Editing a minibinder against competence protein ComK

Target, ComK from Bacillaceae: MLTRYFINNETYAFHSNFDSCGDENSKVIEKERKIKVRKSPLKIVQDSYKHIGSDYNGAVRGARAILNRRNHIPVVYSGPAEIVLIQFPTTDHLGKIWIVNKYIDDVKPMEEDSTLIQMVNGHTIEIGLRFQLVHDRRMEATFLQTIALQRHSIIL

Starting binder, 68 residues: MERELSKEEKARERRKAKRIIKRFVRSARKNGIFLPLEALRTLVAVGFPAAGDPKSVKEMVREVAEEQ

Predicted starting complex, target first:
Amino acid sequence: MLTRYFINNETYAFHSNFDSCGDENSKVIEKERKIKVRKSPLKIVQDSYKHIGSDYNGAVRGARAILNRRNHIPVVYSGPAEIVLIQFPTTDHLGKIWIVNKYIDDVKPMEEDSTLIQMVNGHTIEIGLRFQLVHDRRMEATFLQTIALQRHSIIL
Amino acid sequence: MERELSKEEKARERRKAKRIIKRFVRSARKNGIFLPLEALRTLVAVGFPAAGDPKSVKEMVREVAEEQ
């Protein structure tokens, strides 16, 4: 189990993984491997922003200004790398699932107010939100992803 | 829930996707951001996966581009 992990181009998703003591760790899903990390998903996000010289709270404020929405908002981690993060609840609503938007292949409704996300490598993740809410957040993240890449709007 | 969309359901999903994308285009414009054609295609592809045909996708891209 790693004690340090930073979001990178191999990072597809990561989610809460509680140990026998009830402490929140993470399971990270990468393109080719799965990794256990001794940090909560939010801590991975916060540490990753610091690692690139940025600030998670600043990214939240930036997303709110564009999307005109407050809670559980997608955030841009890296415009050039097209890494936009979306958070979702686990199916039991005890933890969080973070997904890198560009690696989502498909989103399908499931029973009982849940949604299945299929990643580009075939891995699937069940989300504790109904389809329309998940689809809307994917749309927001895709929008943020495209505008974060726009060079002339950043230059100006 | 693996169901094929009826003609009416597909039309409803098209209208919902178009409304959302036009809202994003207006937000981009308000913030001085121009969305190139490829960005609009991506938003349509993600927002309306049930399109099924290139003509329907192309027409929605044109419609939302007019908002700019």

The site was a mostly helical surface of ComK running from F131 to R151, flanked by A65 to L67 and by strand residues from D105 to L116. Binder helix 1 laid I21, F24 and A28 against target M139 and F143, while helix 2 set A39, L43 and V46 along target T146, T142 and R138. All structures and binding outcomes here were computed, not measured. A script chose the edits, each time starting from the best design so far.

The first variant was I21M + N31L + I33M + V46I, and the model suggested much looser binding than the start. Binder L31 gained packing on target I66, and M33 reached beyond target I147 to Q150, R151 and I154. However, binder M21 only grazed target M139, and P36 and A39 came off target Q150 and T146. The gains at the edge may have cost the fit nearer the middle.

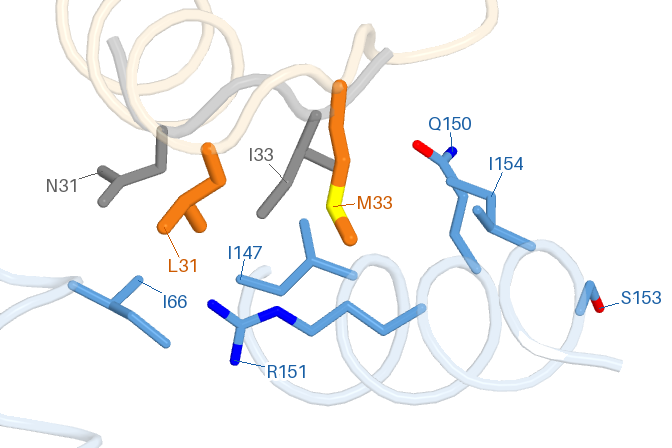
Binder edits I33M and N31L near target I66, I147, Q150 and R151, with old side chains gray, new ones orange and target residues blue. Dashes in these pictures mark polar contacts in a single prediction; the description keeps to bonds found in a majority of the models.

For E2V + I20M, the predicted outcome was an improvement. Binder E2 had made no steady contact, whereas V2 packed on target K108 and L116. Its neighbors M1 and R3 formed backbone hydrogen bonds to target E111 and P109, plausibly helped by valine's preference for extended conformations. In helix 1, the longer, flexible M20 settled onto target D136 and M139, which isoleucine had hardly reached. Either edit could have driven the gain, and both were carried forward.

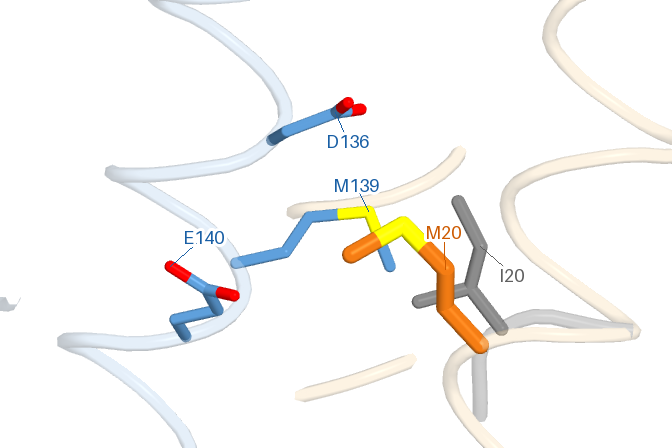
Binder edit I20M beside target D136, M139 and E140.

With M1F + F24I + I33N + L35W in place, predicted binding fell sharply, and no reliable pose emerged. Binder F24 had spanned target M139, E140 and F143, and I33 had rested on target I147. Removing the ring and making position 33 polar could both have weakened that greasy patch.

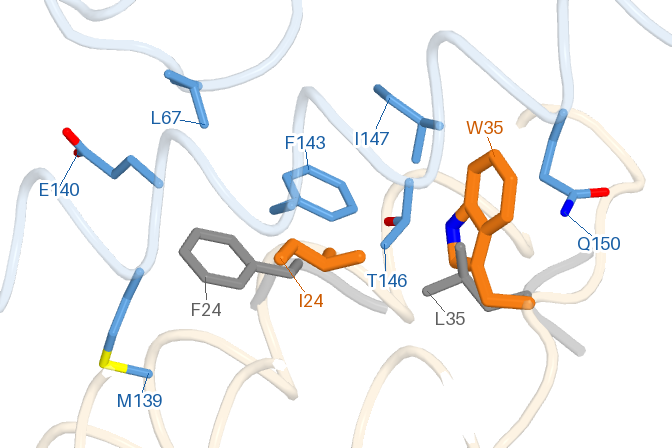
Binder edits F24I and L35W, laid onto the earlier design's pose, near target M139, F143, T146 and I147.

Modeling suggested that R3Y + A17W loosened binding greatly. Binder R3 had lain along target P109 to E111 and A17 had touched target M139, but neither replacement made steady contact. The salt bridge from binder K16 to target D136 also disappeared. Two bulky rings seemed a poor match for these spots.

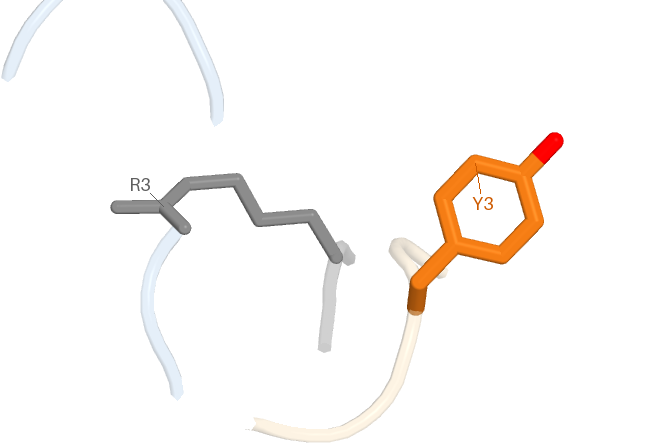
Binder edit R3Y, with the old binder laid onto the new pose and no target residue close enough to draw.

The computed result of M1L + L5W + F24W + A39L was a large loss, with no trustworthy placement of the binder. Three edits enlarged side chains already touching the target: binder L5 at target P109 and F131, F24 around M139 and F143, and A39 at T146. Crowding was a reasonable guess, but there were no new contacts to check.

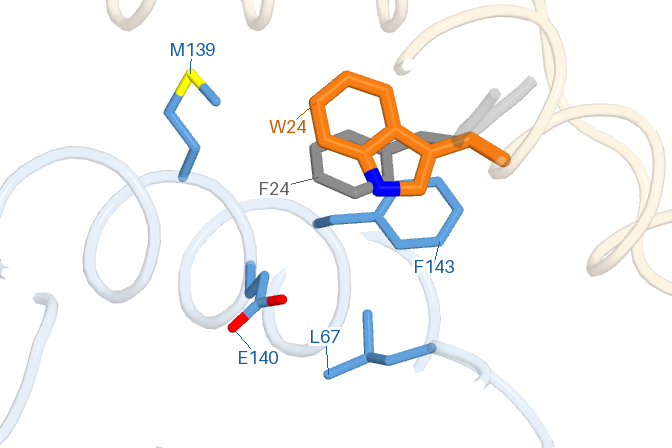
Binder edit F24W near target L67, M139, E140 and F143.

With L5F + K16R + F24G + A28E, expected binding dropped steeply, and again the pose was uncertain. Glycine removed the ring at binder position 24 and tends to destabilize helices, while E28 put a charge where alanine had met target F143. Those looked likelier culprits than the two conservative edits, though none was tested alone.

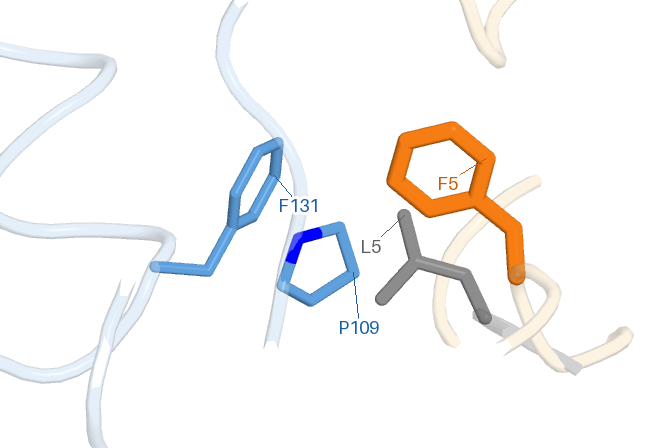
Binder edit L5F beside target P109 and F131.

The modeled complex indicated that R3A + L5I + S27L + L43S bound far more weakly. The pose shifted, and the binder's N-terminal tail lost its hold on the target strand. Binder L27 packed on target L67 and F143 but could not keep serine's hydrogen bond to the target I66 backbone. Small, polar S43 gave up leucine's packing on target T142 and F143, and its new contacts with H135 and M139 apparently did not compensate.

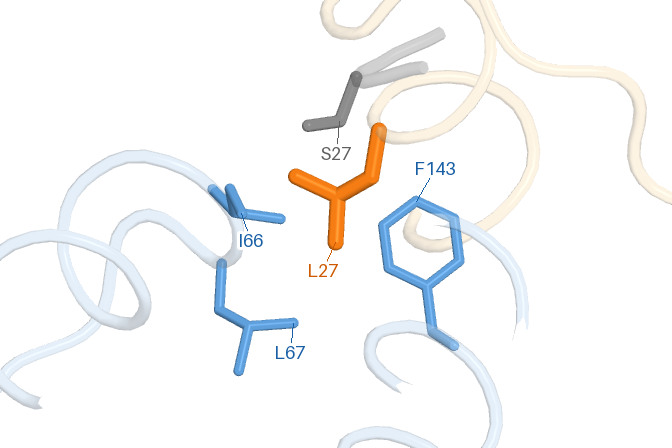
Binder edit S27L among target I66, L67 and F143.

For M1V + E13Q, the prediction was essentially no change. Binder V1 kept the hydrogen bond to target E111, as suits a bond made through the backbone. Q13 removed a negative charge near target D136 and hydrogen bonded to target H135, but it left target F131, perhaps an even trade. The best design so far still had only E2V + I20M.

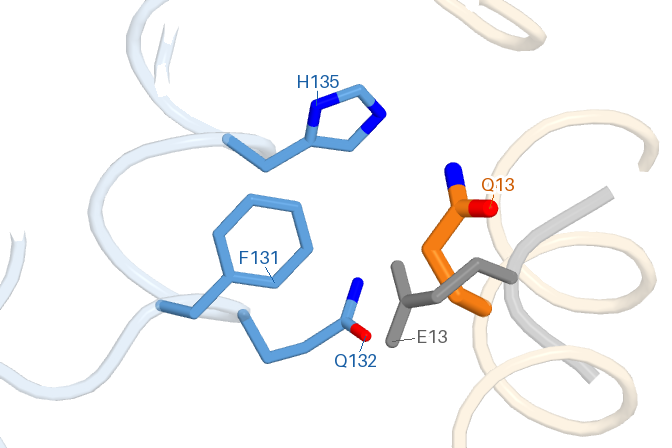
Binder edit E13Q near target F131, Q132 and H135.

With L5F + E13R + L35F + V46Y in place, modeled binding fell a long way. Binder F5 kept leucine's partners, R13 added a hydrogen bond to target Q132, and F35 packed on target F143, T146 and I147. Y46, however, traded valine's contacts with target H135, R138 and M139 for T142 alone. The ring may have been too large to let helix 2 sit as before.

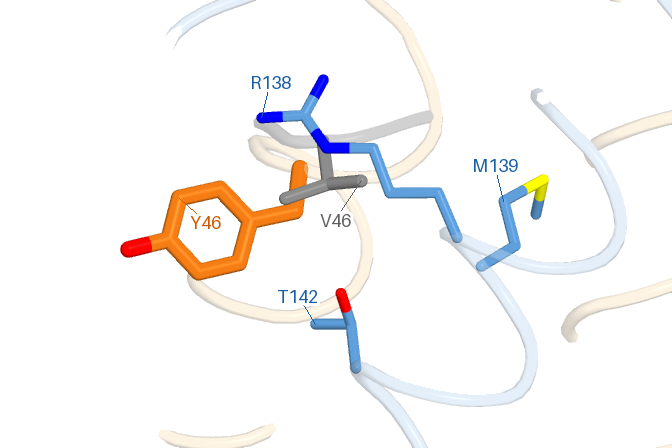
Binder edit V46Y near target R138, M139 and T142.

The model suggested that L5F + K16Y + N31H + P49R tightened binding. Binder P49 had only brushed target H135, whereas R49 formed salt bridges to target D105 and D106 and a hydrogen bond to the D105 backbone. A long cationic side chain suits that acidic pair, making it a plausible contributor, though it was not isolated. Binder F5 stayed on target P109 and F131, Y16 exchanged the salt bridge with target D136 for packing on Q132, and H31 lost the hydrogen bond to target R151. All four edits were kept, so L5F, present in two earlier losses, was evidently tolerable.

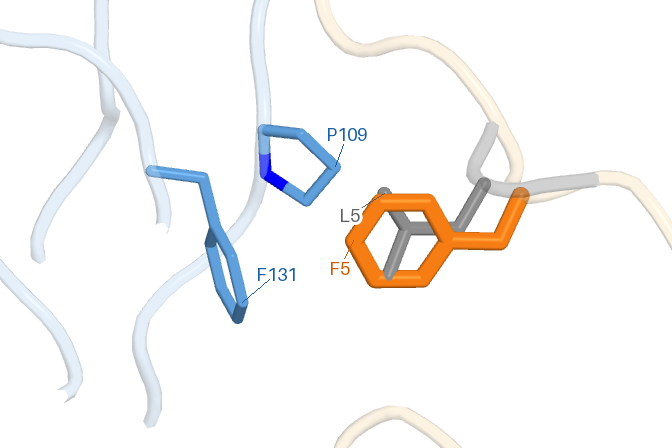
Binder edit L5F against target P109 and F131.

The predicted outcome of M1S + E13Y + F24M + K55R was a loss. Binder S1 kept the backbone bond to target E111 but not the packing, Y13 added contact with target Q132, and position 55 stayed clear of the target. Binder M24 touched the same three residues as phenylalanine, while nearby S27 slipped off target F143. A flexible chain may have filled that space less well than a flat ring.

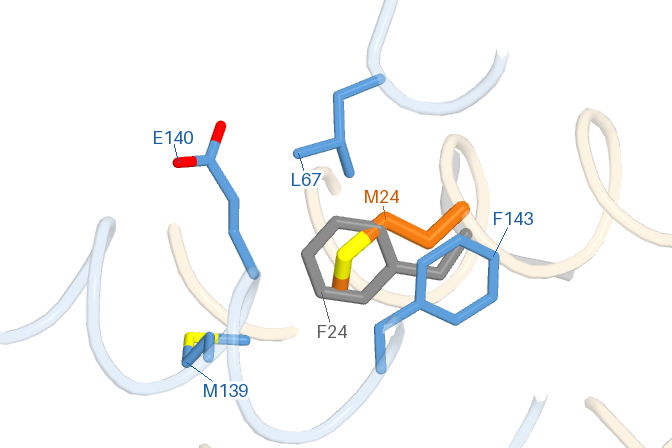
Binder edit F24M near target M139, E140 and F143.

With I21K + I33V + L43M + R49L, computed binding dropped heavily. Binder K21 left target M139, an unwelcoming partner for a charge, and L49 lost all of arginine's contacts with target D105 and D106. The shorter V33 held target I147 but not R151. Binder M43 added target M139 to leucine's partners, which apparently could not offset the losses.

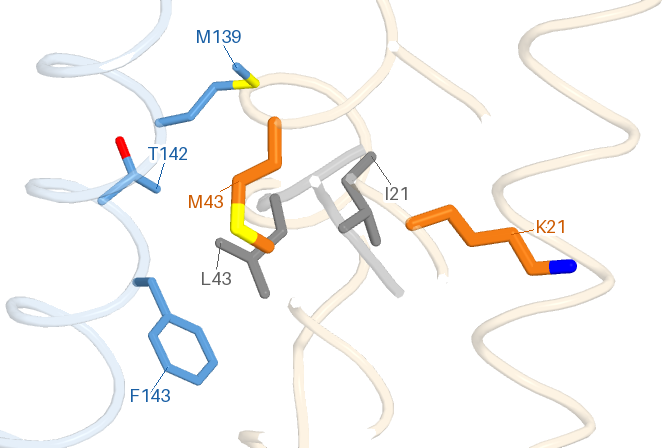
Binder edits L43M and I21K near target M139, T142 and F143.

Modeling indicated that M1W + A17W + A28I + H31V loosened binding severely. This time binder W17 did engage target H135, D136 and M139, but M20 and F24 both lost M139, suggesting that the ring displaced them. Binder I28 no longer packed on target F143, W1 lost the backbone bond to target E111, and V31 made no steady contact.

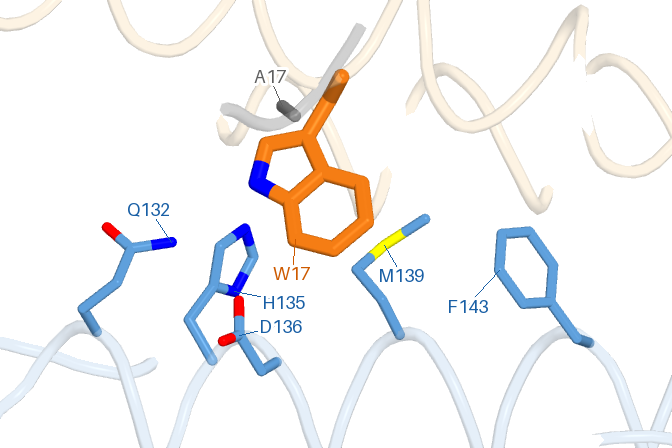
Binder edit A17W near target H135, D136 and M139.

For E13Q + M20L + S27N + A39L, the computed outcome was a large loss. Binder Q13 and L20 kept their predecessors' partners. N27 preserved the hydrogen bond to the target I66 backbone but lost packing on target F143, and L39 added target Q150 to T146. Such modest contact changes did not explain the size of the drop.

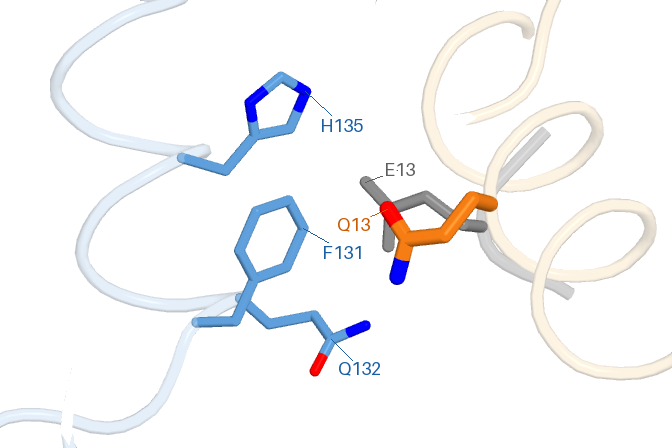
Binder edit E13Q with target F131, Q132 and H135.

With A50R + V57K in place, predicted binding fell. Binder R50 gained a salt bridge to target D106, but it gave up alanine's packing on target F131 and sat near the positive target K108. Binder R49 meanwhile lost its salt bridge to target D105, so the two arginines may have competed. Position 57 made no steady contact either way, although an effect on the fold was possible.

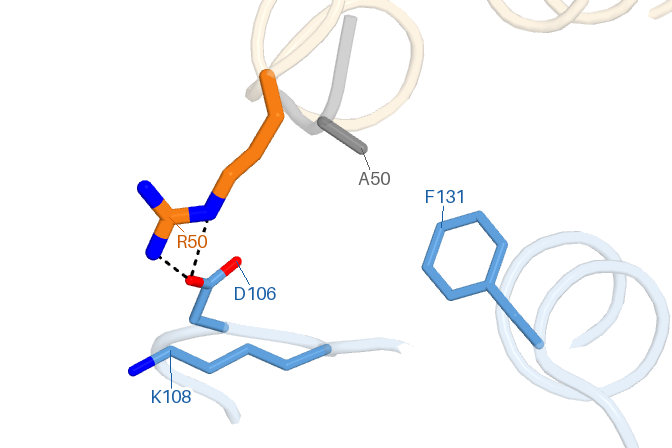
Binder edit A50R near target D106, K108 and F131.

The model suggested that R3A + Y16T + L35H + L43Y weakened binding drastically, and it gave no dependable pose. The edits shortened binder side chains that had packed on target P109, M110 and Q132, made position 35 more polar, and put a large ring where leucine had fitted against target T142 and F143. Any of these could have contributed.

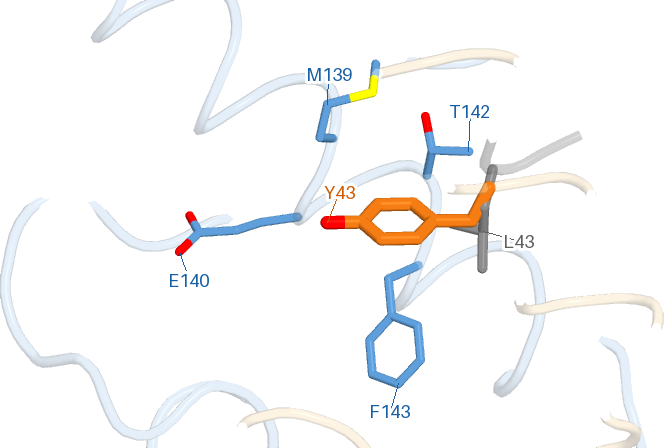
Binder edit L43Y near target M139, T142 and F143.

The best design overall carried E2V + L5F + K16Y + I20M + N31H + P49R. It had a confidently modeled interface and was predicted to bind far better than the start.

Its sequence: MVREFSKEEKARERRYAKRMIKRFVRSARKHGIFLPLEALRTLVAVGFRAAGDPKSVKEMVREVAEEQ

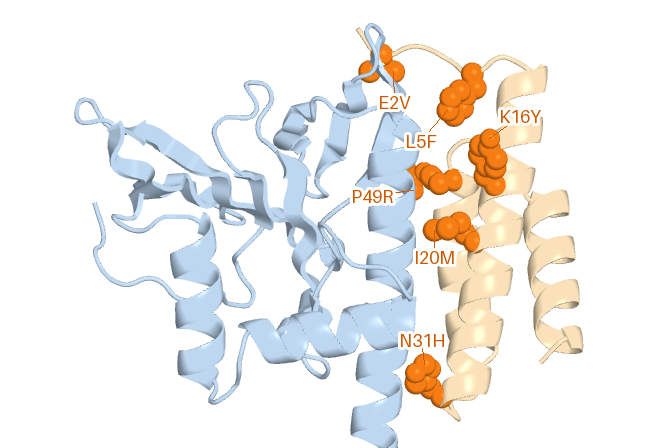
The final complex, with the target pale blue, the binder pale orange and side chains that differ from the start as orange spheres.

Since edits always came in groups, these lessons are inferences. The predictions favor a closely fitted hydrophobic center on target M139, T142 and F143, with methionine at binder position 20, isoleucine at 21, phenylalanine at 24, leucine at 43 and valine at 46. Around it they favor alanine at 17, 28 and 39, serine at 27 bonding to the target I66 backbone, and isoleucine at 33 covering target I147. Every variant that altered binder 21, 24, 33 or 43 was predicted to bind worse.

At the edge, they favor an extended binder tail whose backbone pairs with target P109 and E111, with valine at 2, arginine at 3 and phenylalanine or leucine at 5. They also favor one arginine, at binder 49, facing target D105 and D106, with alanine at 50 against target F131. Binder positions 1 and 13 tolerated valine and glutamine together. What they disfavor is added bulk in the small positions, charged or small polar side chains replacing the hydrophobic center, and new contacts that displace existing ones.